Designing a minibinder for a HicB-like antitoxin

How does a small protein grip a surface that is both oily and charged? This site, on a HicB-like antitoxin domain-containing protein from the Parcubacteria group, mixes aromatic rings and small hydrophobic residues with lysines and glutamates. A binder must cover the nonpolar patches while leaving the polar groups either a partner or access to water.

The target sequence: MAIQKHTKTNVLNLTLTVQVFKEGKYFVSYNPELKVASCGKNIDEAKEKLKEAISGFLKSAKAMNTLDEIMEEAGFSYKKHQWFTPDLLVMDRLSLAF

The starting minibinder, 71 residues long: MKTVFQAVFDALEEVLEENGVDKDSKEGKKLSFAAAMYLRGDLPLAKYYASEEEVEKAYKFLKEAYEEIKQ

In silico complex, binder last:
């Protein structure tokens, strides 16, 4: 129990940025910090598929002992034995006449 | 014309259909993950239109990934 509990890395309460775009027939979900994308037939499915893809990505990174490097390069902060997403201060759109 | 996103997700759908694999099955989820990893790191290019060569490359990658997954 203790070994499996300590070797299971659940990223505790990781808050992730989700962007969803319509791309043809797909709703594409995207996390800009980890640069992971997925898709679905609607917004909710796209978000669920993104969650699954990120979970697999982080599990793979942990198994390969590259998790710390990947999270640091993505701008996550490590404090008190857990990763914190970068602060998202503004999400906005700019208009450009062309 | 299709974007790189569309090319990769079309290729995923094609390989799943060709092999009778449900997208929510264990094999389907593994292939979906492979598609996500193929796209990773190419963010600026994913919104641009894919060339015919890039469309073929995405399909070939996913077909090969499926062969590894089913073994």
């Amino acid at each position: 129990m203790a070994i499996q509990k300590h070797t299971k890395t659940n990223v505790l309460n990781l808050t992730l940025t989700v962007q969803v775009f319509k791309e043809g027939k797909y709703f594409v979900s995207y996390n800009p910090e980890l640069k992971v994308a997925s898709c679905g037939k609607n917004i909710d499915e796209a978000k669920e598929k993104l969650k699954e893809a990120i979970s697999g990505f982080l599990k793979s990174a942990k198994a390969m002992n590259t998790l710390d490097e990947i999270m640091e390069e993505a701008g996550f902060s490590y404090k008190k034995h857990q990763w914190f997403t970068p602060d998202l201060l503004v999400m906005d759109r700019l208009s450009l006449a062309f | 014309m299709k974007t790189v996103f569309q090319a990769v997700f079309d290729a995923l759908e094609e390989v799943l259909e060709e092999n009778g694999v449900d997208k929510d099955s264990k094999e389907g989820k593994k292939l979906s993950f492979a598609a996500a990893m193929y796209l990773r790191g190419d963010l600026p290019l994913a919104k641009y239109y894919a060339s015919e060569e890039e469309v073929e490359k995405a399909y070939k990658f996913l077909k090969e990934a499926y062969e590894e997954i089913k073994q």

All structures and outcomes here are computed, and none has been checked by experiment. A script chooses the mutations, and each mutant is built from and compared with the current lead, the best design so far.

1. What happens on changing binder aspartate 10 to lysine and methionine 37 to phenylalanine? Result: Predicted binding is reduced. In the current lead, Asp10 in the first helix hydrogen bonds to target Tyr26, while Met37 in the second rests against target Val36 and Phe57. The mutant cannot be placed reliably on the target and is dropped. Either the charge reversal or the rigid ring could be responsible.

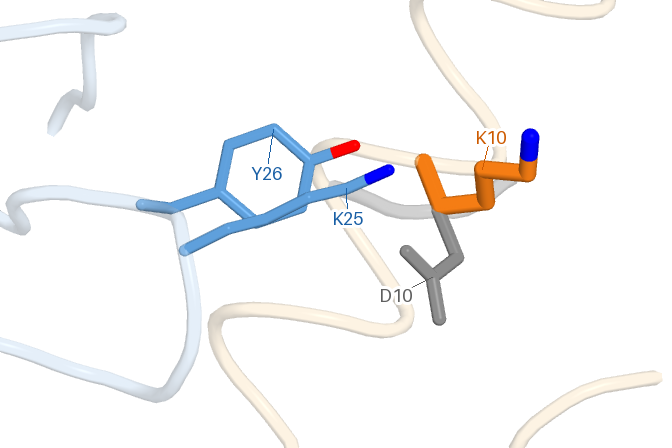
Aspartate 10 to lysine, with the old side chain in gray, the new one in orange and target Lys25 and Tyr26 in blue. Each close-up shows one of several predicted models, with close polar atoms joined by dashes; some don't hold up in repeat predictions, and the text doesn't count them.

2. How does changing binder glutamate 13 to leucine affect the interface? Result: It reduces predicted binding, so glutamate stays. From the first helix, Glu13 forms a salt bridge with target Lys25 and a hydrogen bond to target Tyr26. Leucine's side chain can make neither, a plausible reason for the loss, although the mutant's position on the target is uncertain.

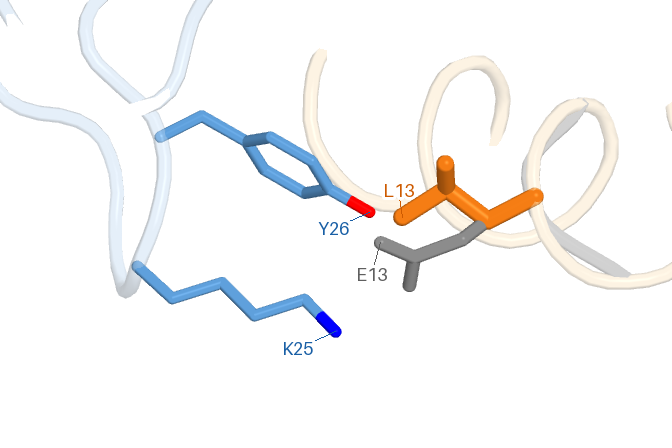
Glutamate 13 to leucine, overlaid on the earlier pose beside target Lys25 and Tyr26.

3. What comes of changing binder phenylalanine 5 to arginine? Result: Predicted binding is essentially unchanged, and the current lead stands. Phe5, in the first helix, lies against target Glu23, Val28 and Ala37. Arginine keeps the Val28 contact, gives up Ala37 and forms a salt bridge with Glu23. The new charge pair may roughly offset the lost ring packing.

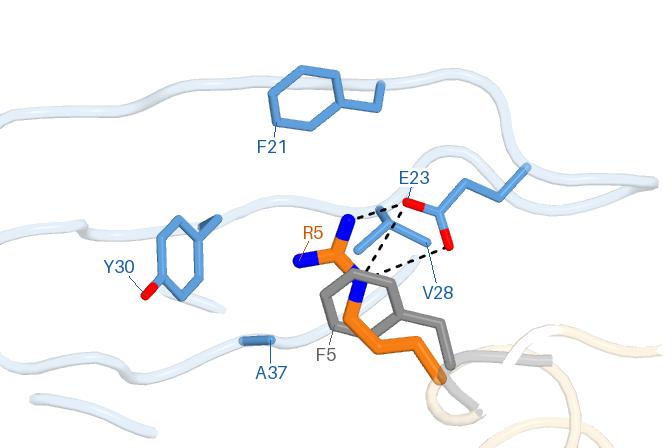
Phenylalanine 5 to arginine among target Phe21, Glu23, Val28, Tyr30 and Ala37.

4. One helical turn along, what about binder phenylalanine 9 to valine? Result: Predicted binding is reduced, and phenylalanine is retained. Its ring spans target Tyr26, Val28, Ser38 and Cys39. The mutant has no dependable bound structure, but valine is probably too short to cover this patch, and its branched shape is also less suited to a helix.

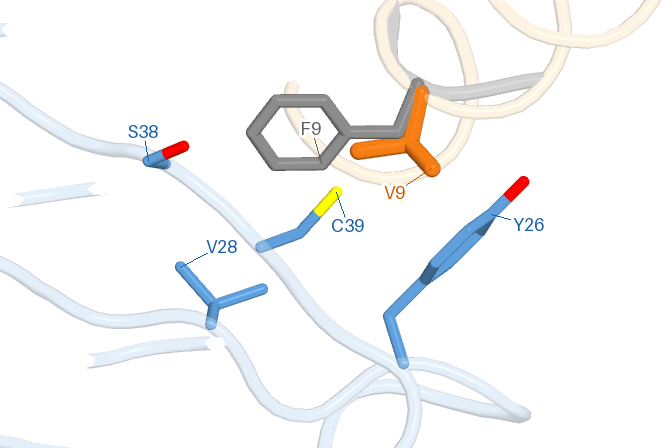
Phenylalanine 9 to valine, overlaid on the earlier pose with target Tyr26, Val28, Ser38 and Cys39.

5. What follows from changing binder proline 44 to alanine and leucine 45 to glutamate? Result: Predicted binding is improved, and this mutant becomes the current lead. Neither original loop residue engages the target consistently. Now Ala44 sits against target Tyr30, while Glu45 lies along target Lys35 and forms a salt bridge with it. The charge pair may help, as may freeing the backbone from proline's ring, but their contributions cannot be separated here.

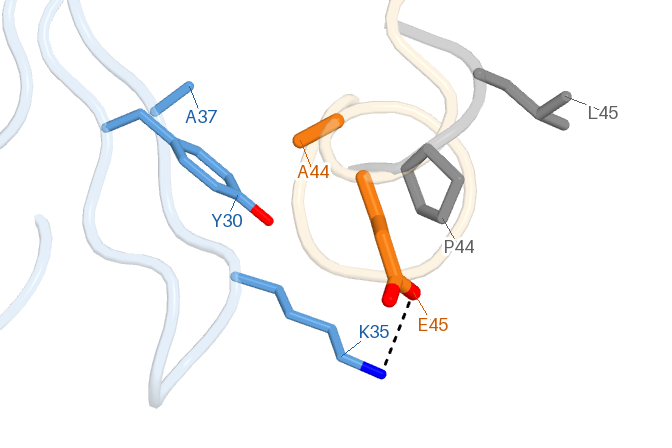
Proline 44 to alanine and leucine 45 to glutamate near target Tyr30, Lys35 and Ala37, with the old binder overlaid on the new pose.

6. In the second helix, what does changing binder alanine 36 to lysine do? Result: It greatly reduces predicted binding and is discarded. Ala36 only grazes target Ala37 and Ala53, but light contact need not mean spare room. A long, charged side chain may crowd these nonpolar neighbors, though the modelled complex is too uncertain to show it.

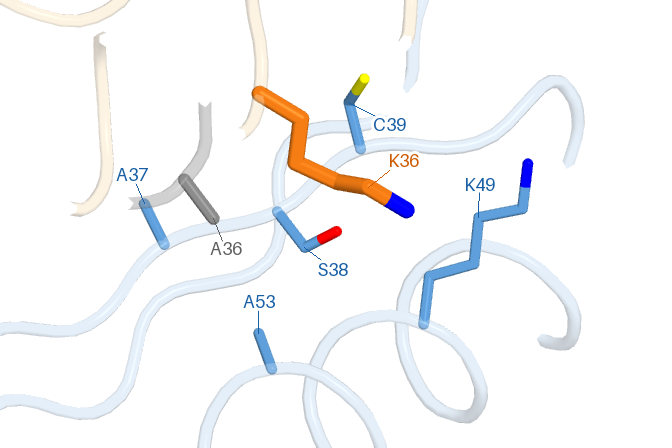
Alanine 36 to lysine near target Ala37, Ser38, Cys39, Lys49 and Ala53.

7. How does the binder respond to changing arginine 40 to tyrosine? Result: Predicted binding is sharply reduced, so arginine remains. This loop residue hydrogen bonds to the backbone of target Leu34 and leans on target Val36 and Phe57. The mutant finds no convincing placement. A stiff ring probably cannot reproduce arginine's combination of a flexible nonpolar stem and a hydrogen-bonding tip.

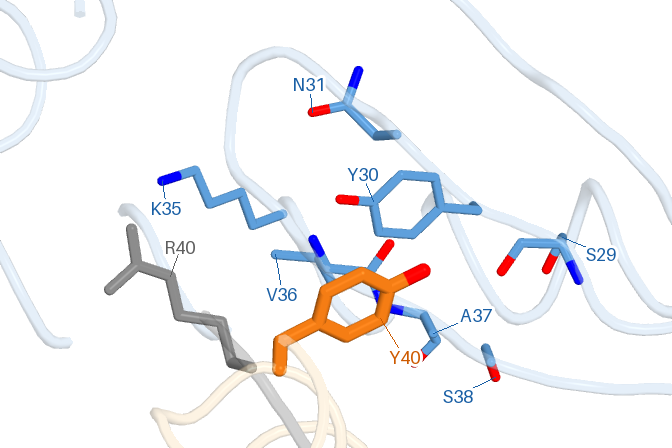
Arginine 40 to tyrosine, overlaid on the earlier pose near target Tyr30, Lys35, Val36 and Ala37.

8. With Ala44 and Glu45 now in the binder, what comes of changing phenylalanine 5 to arginine? Result: This time predicted binding is improved, and Arg5 is carried forward. A salt bridge with target Glu23 replaces the ring's packing against target Glu23, Val28 and Ala37. Elsewhere, binder Ala44 gains contact with target Val36 and binder Glu45 with target Tyr30, while binder Thr3 lets go of target Glu23. The same mutation is neutral in mutant 3, so its value appears to depend on the altered loop.

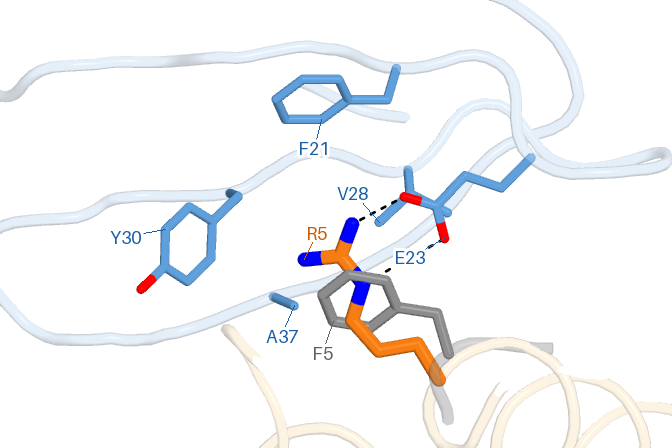
Phenylalanine 5 to arginine beside target Phe21, Glu23, Val28, Tyr30 and Ala37.

9. What is the effect of changing binder aspartate 24 to leucine and glutamate 45 to histidine? Result: The pair greatly reduces predicted binding and is not kept. Both acidic loop residues form salt bridges, Asp24 with target Lys49 and Glu45 with target Lys35. Neither replacement offers a negative charge, which may explain the loss. With both changed and no trustworthy pose, the share of each is unknown.

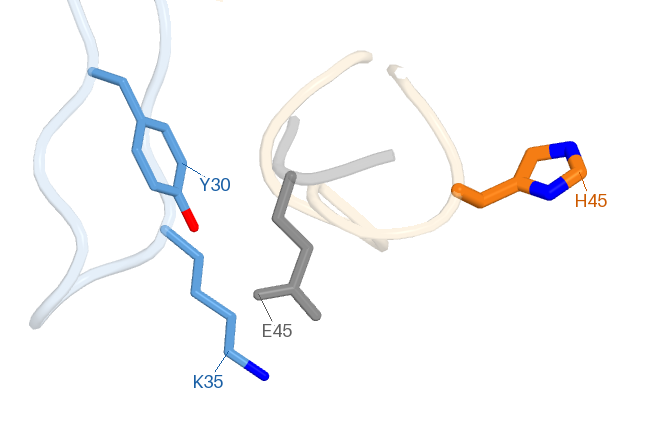
Glutamate 45 to histidine, overlaid on the earlier pose with target Tyr30 and Lys35.

10. What about binder glycine 41 to tryptophan? Result: Predicted binding is strongly reduced, and glycine stays. Gly41 brings its loop close enough to make a backbone-to-backbone hydrogen bond with target Lys35. The mutant's binding arrangement is unresolved. A side chain here may obstruct that approach or disfavor a backbone shape that glycine adopts easily.

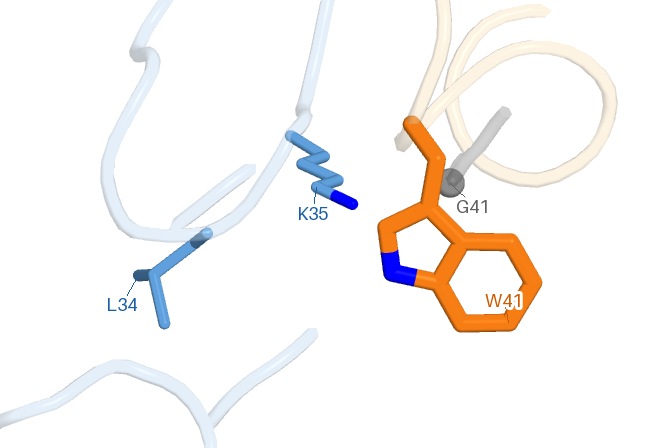
Glycine 41 to tryptophan, overlaid on the earlier pose with target Leu34 and Lys35.

11. What happens on changing binder phenylalanine 33 to tyrosine and methionine 37 to valine? Result: There is a large reduction in predicted binding, and both mutations are dropped. In the second helix, Phe33 covers target Ala53, Gly56 and Phe57, and Met37 also meets Phe57. Tyr33 merely brushes Ala53, and Val37 makes no lasting contact. The added hydroxyl may suit this nonpolar patch poorly, valine may lack the reach, or both.

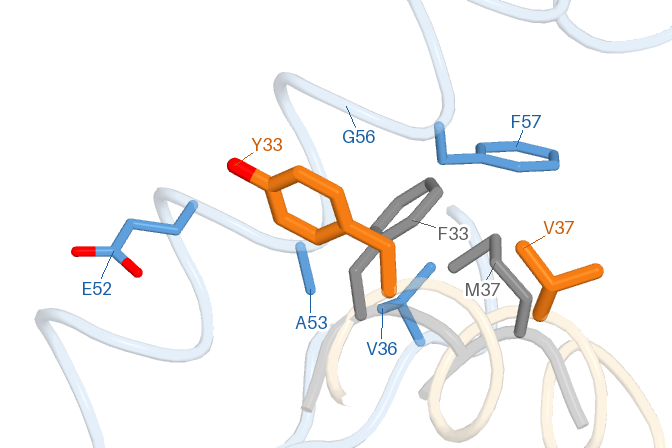
Phenylalanine 33 to tyrosine and methionine 37 to valine near target Val36, Glu52, Ala53, Gly56 and Phe57.

12. How does changing binder glutamine 6 to glutamate and alanine 44 to leucine play out? Result: Predicted binding is greatly reduced, leaving the current lead in place. Gln6, in the first helix, rests on target Glu23, whereas Glu6 only skims target Glu23, Gly24 and Tyr26. Leu44 loses alanine's contacts with target Tyr30 and Val36. Repulsion between glutamates and excess bulk in the loop are both plausible causes.

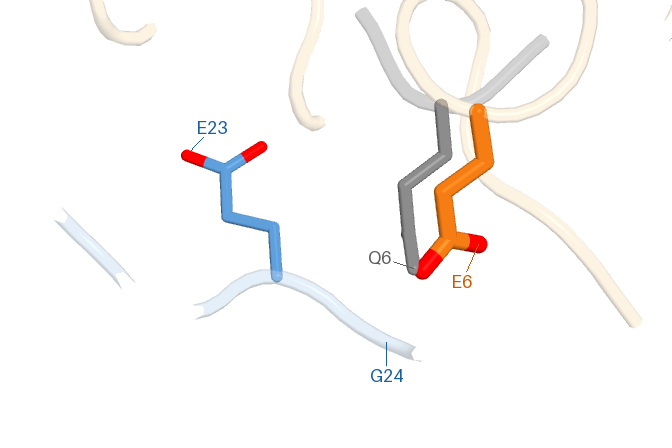
Glutamine 6 to glutamate beside target Glu23 and Gly24.

13. What if binder glutamine 6 to glutamate comes with glycine 41 to glutamine? Result: Again predicted binding is greatly reduced, and neither mutation is kept. No reliable complex emerges. Glu6 could repel target Glu23, and Gln41 could disturb the backbone hydrogen bond to target Lys35. Although Glu6 appears in both this mutant and the previous one, it is never tested alone, so its own cost is uncertain.

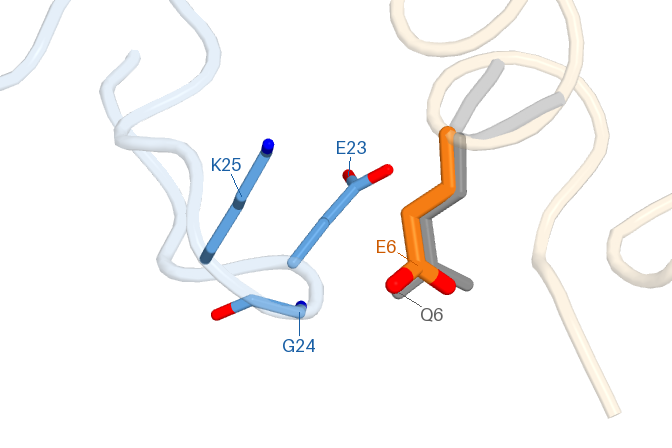
Glutamine 6 to glutamate beside target Glu23, Gly24 and Lys25.

14. In the loop after the first helix, what does changing binder lysine 23 to arginine do? Result: It improves predicted binding and joins the current lead. Lys23 forms a salt bridge with target Glu45. Arg23 instead hydrogen bonds to target Ser38 and the backbone of target Cys39, and lies against Cys39 and target Lys49. Its broad, hydrogen-bonding tip seems to outweigh both the lost salt bridge and the like charge on Lys49. Binder Gln6 also gains a hydrogen bond to the backbone of target Glu23.

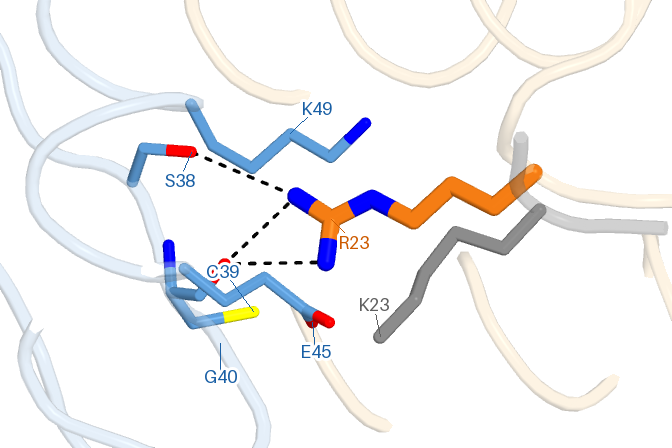
Lysine 23 to arginine among target Ser38, Cys39, Gly40, Glu45 and Lys49.

15. What follows from changing binder arginine 5 to glutamine? Result: Predicted binding is sharply reduced, so Arg5 stays. Glutamine still hydrogen bonds to target Glu23, but loses the salt bridge and the contact with target Val28. The hydrogen bonds from binder Gln6 and Gly41 to the target backbone also disappear. Since uncharged phenylalanine serves reasonably well here, glutamine's weakness may be that it offers neither a charge nor a broad packing surface.

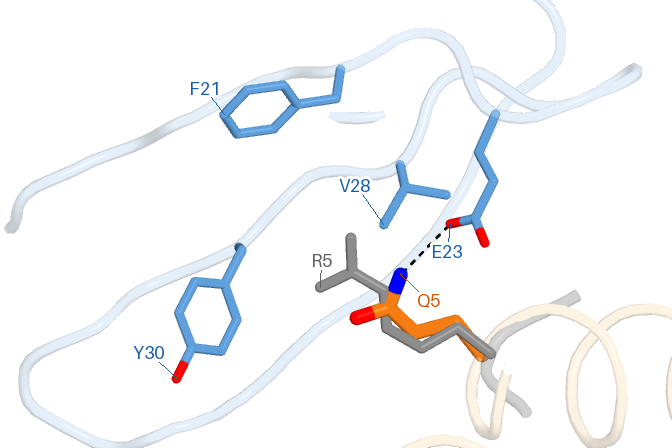
Arginine 5 to glutamine near target Phe21, Glu23, Val28 and Tyr30.

16. How does the binder fare on changing alanine 44 to arginine? Result: Predicted binding is greatly reduced, and alanine is retained. Ala44 nestles against target Tyr30, whereas arginine finds no consistent partner, and binder Gln6 loses its hold on target Glu23. Together with the leucine in mutant 12, this suggests that a small side chain fits best here.

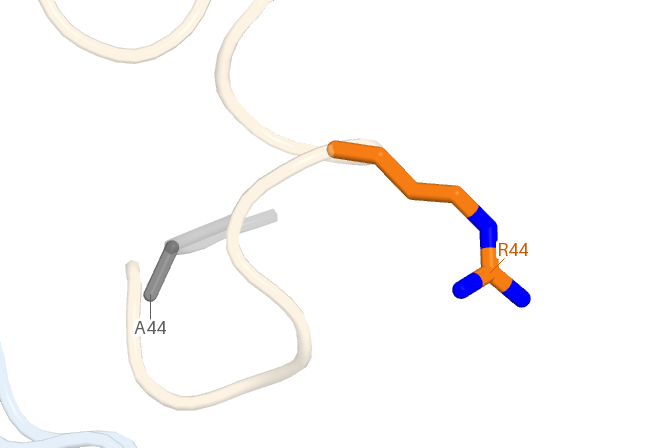
Alanine 44 to arginine, with the old binder overlaid on the new pose and no target residue near enough to draw.

17. What is the effect of changing binder glutamate 45 to tryptophan? Result: The mutation strongly reduces predicted binding and is set aside. Tryptophan keeps contact with target Tyr30 and reaches target Phe21, but gives up both packing and the salt bridge with target Lys35. Some packing elsewhere is lost too. Added aromatic surface apparently cannot replace the charge pair.

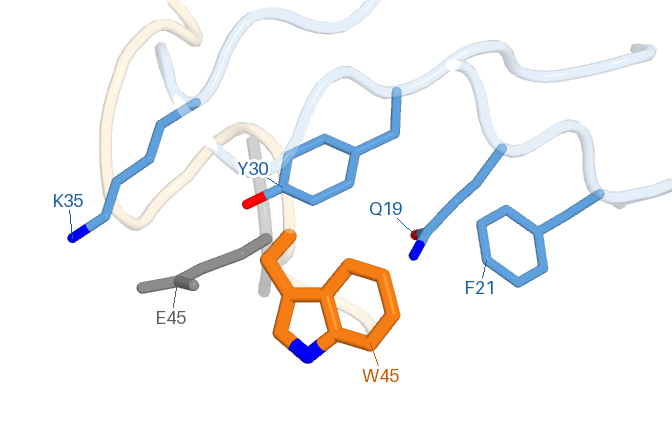
Glutamate 45 to tryptophan among target Gln19, Phe21, Tyr30 and Lys35.

18. What comes of changing binder glutamate 45 to tyrosine and lysine 47 to valine? Result: Predicted binding is reduced, and the current lead stands. Tyr45 touches target Tyr30 but no longer engages target Lys35. In the same loop, Val47 loses lysine's faint contact with target Phe21. The missing salt bridge is a likely contributor, as in mutant 17, though valine's effect is not isolated.

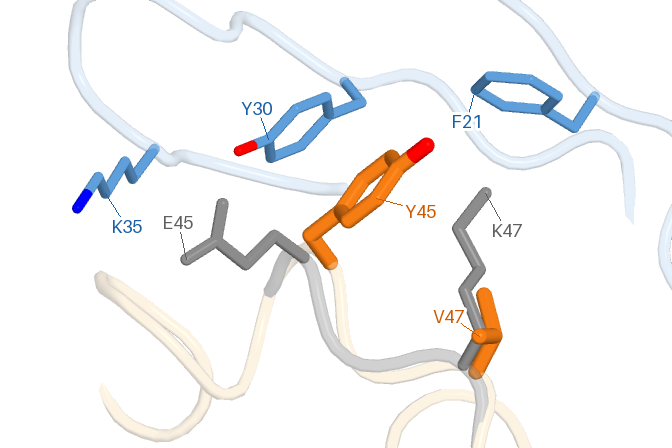
Glutamate 45 to tyrosine and lysine 47 to valine near target Phe21, Tyr30 and Lys35.

The best design overall is mutant 14, whose predicted binding is greatly improved over the start and whose interface is modelled with confidence. It carries phenylalanine 5 to arginine, lysine 23 to arginine, proline 44 to alanine and leucine 45 to glutamate.

Its sequence: MKTVRQAVFDALEEVLEENGVDRDSKEGKKLSFAAAMYLRGDLAEAKYYASEEEVEKAYKFLKEAYEEIKQ

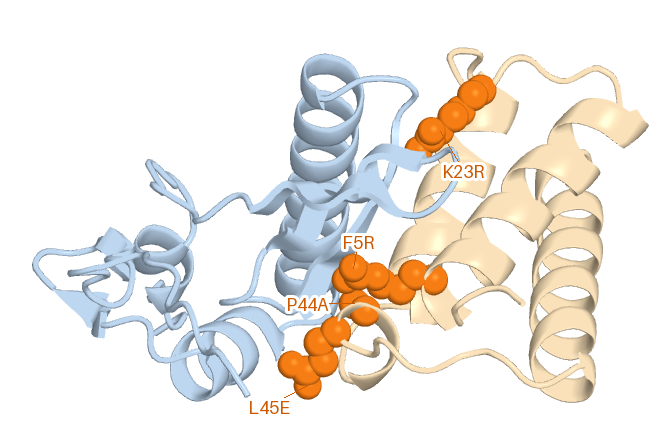
The final complex, with the target in pale blue, the binder in pale orange and side chains that differ from the start as orange spheres.

So what does this target want? The predictions favor hydrophobic packing surrounded by matched polar groups. Binder Phe9 supplies a broad ring for the patch around target Tyr26 and Val28, while binder Phe33 and Met37, judged only in paired mutations, cover target Phe57. Around them, the favored charge pairs are binder Arg5 with target Glu23, binder Glu13 with target Lys25 and binder Glu45 with target Lys35. Binder Gln6, Asp10 and Asp24 add polar contacts whose individual worth is untested.

In the binder's loops, the predictions favor arginines at positions 23 and 40 that reach the target backbone, glycine at 41 and alanine at 44. They argue against adding bulk at positions 36, 41 and 44, shrinking Phe9, or trading the salt-bridging glutamates for hydrophobic side chains.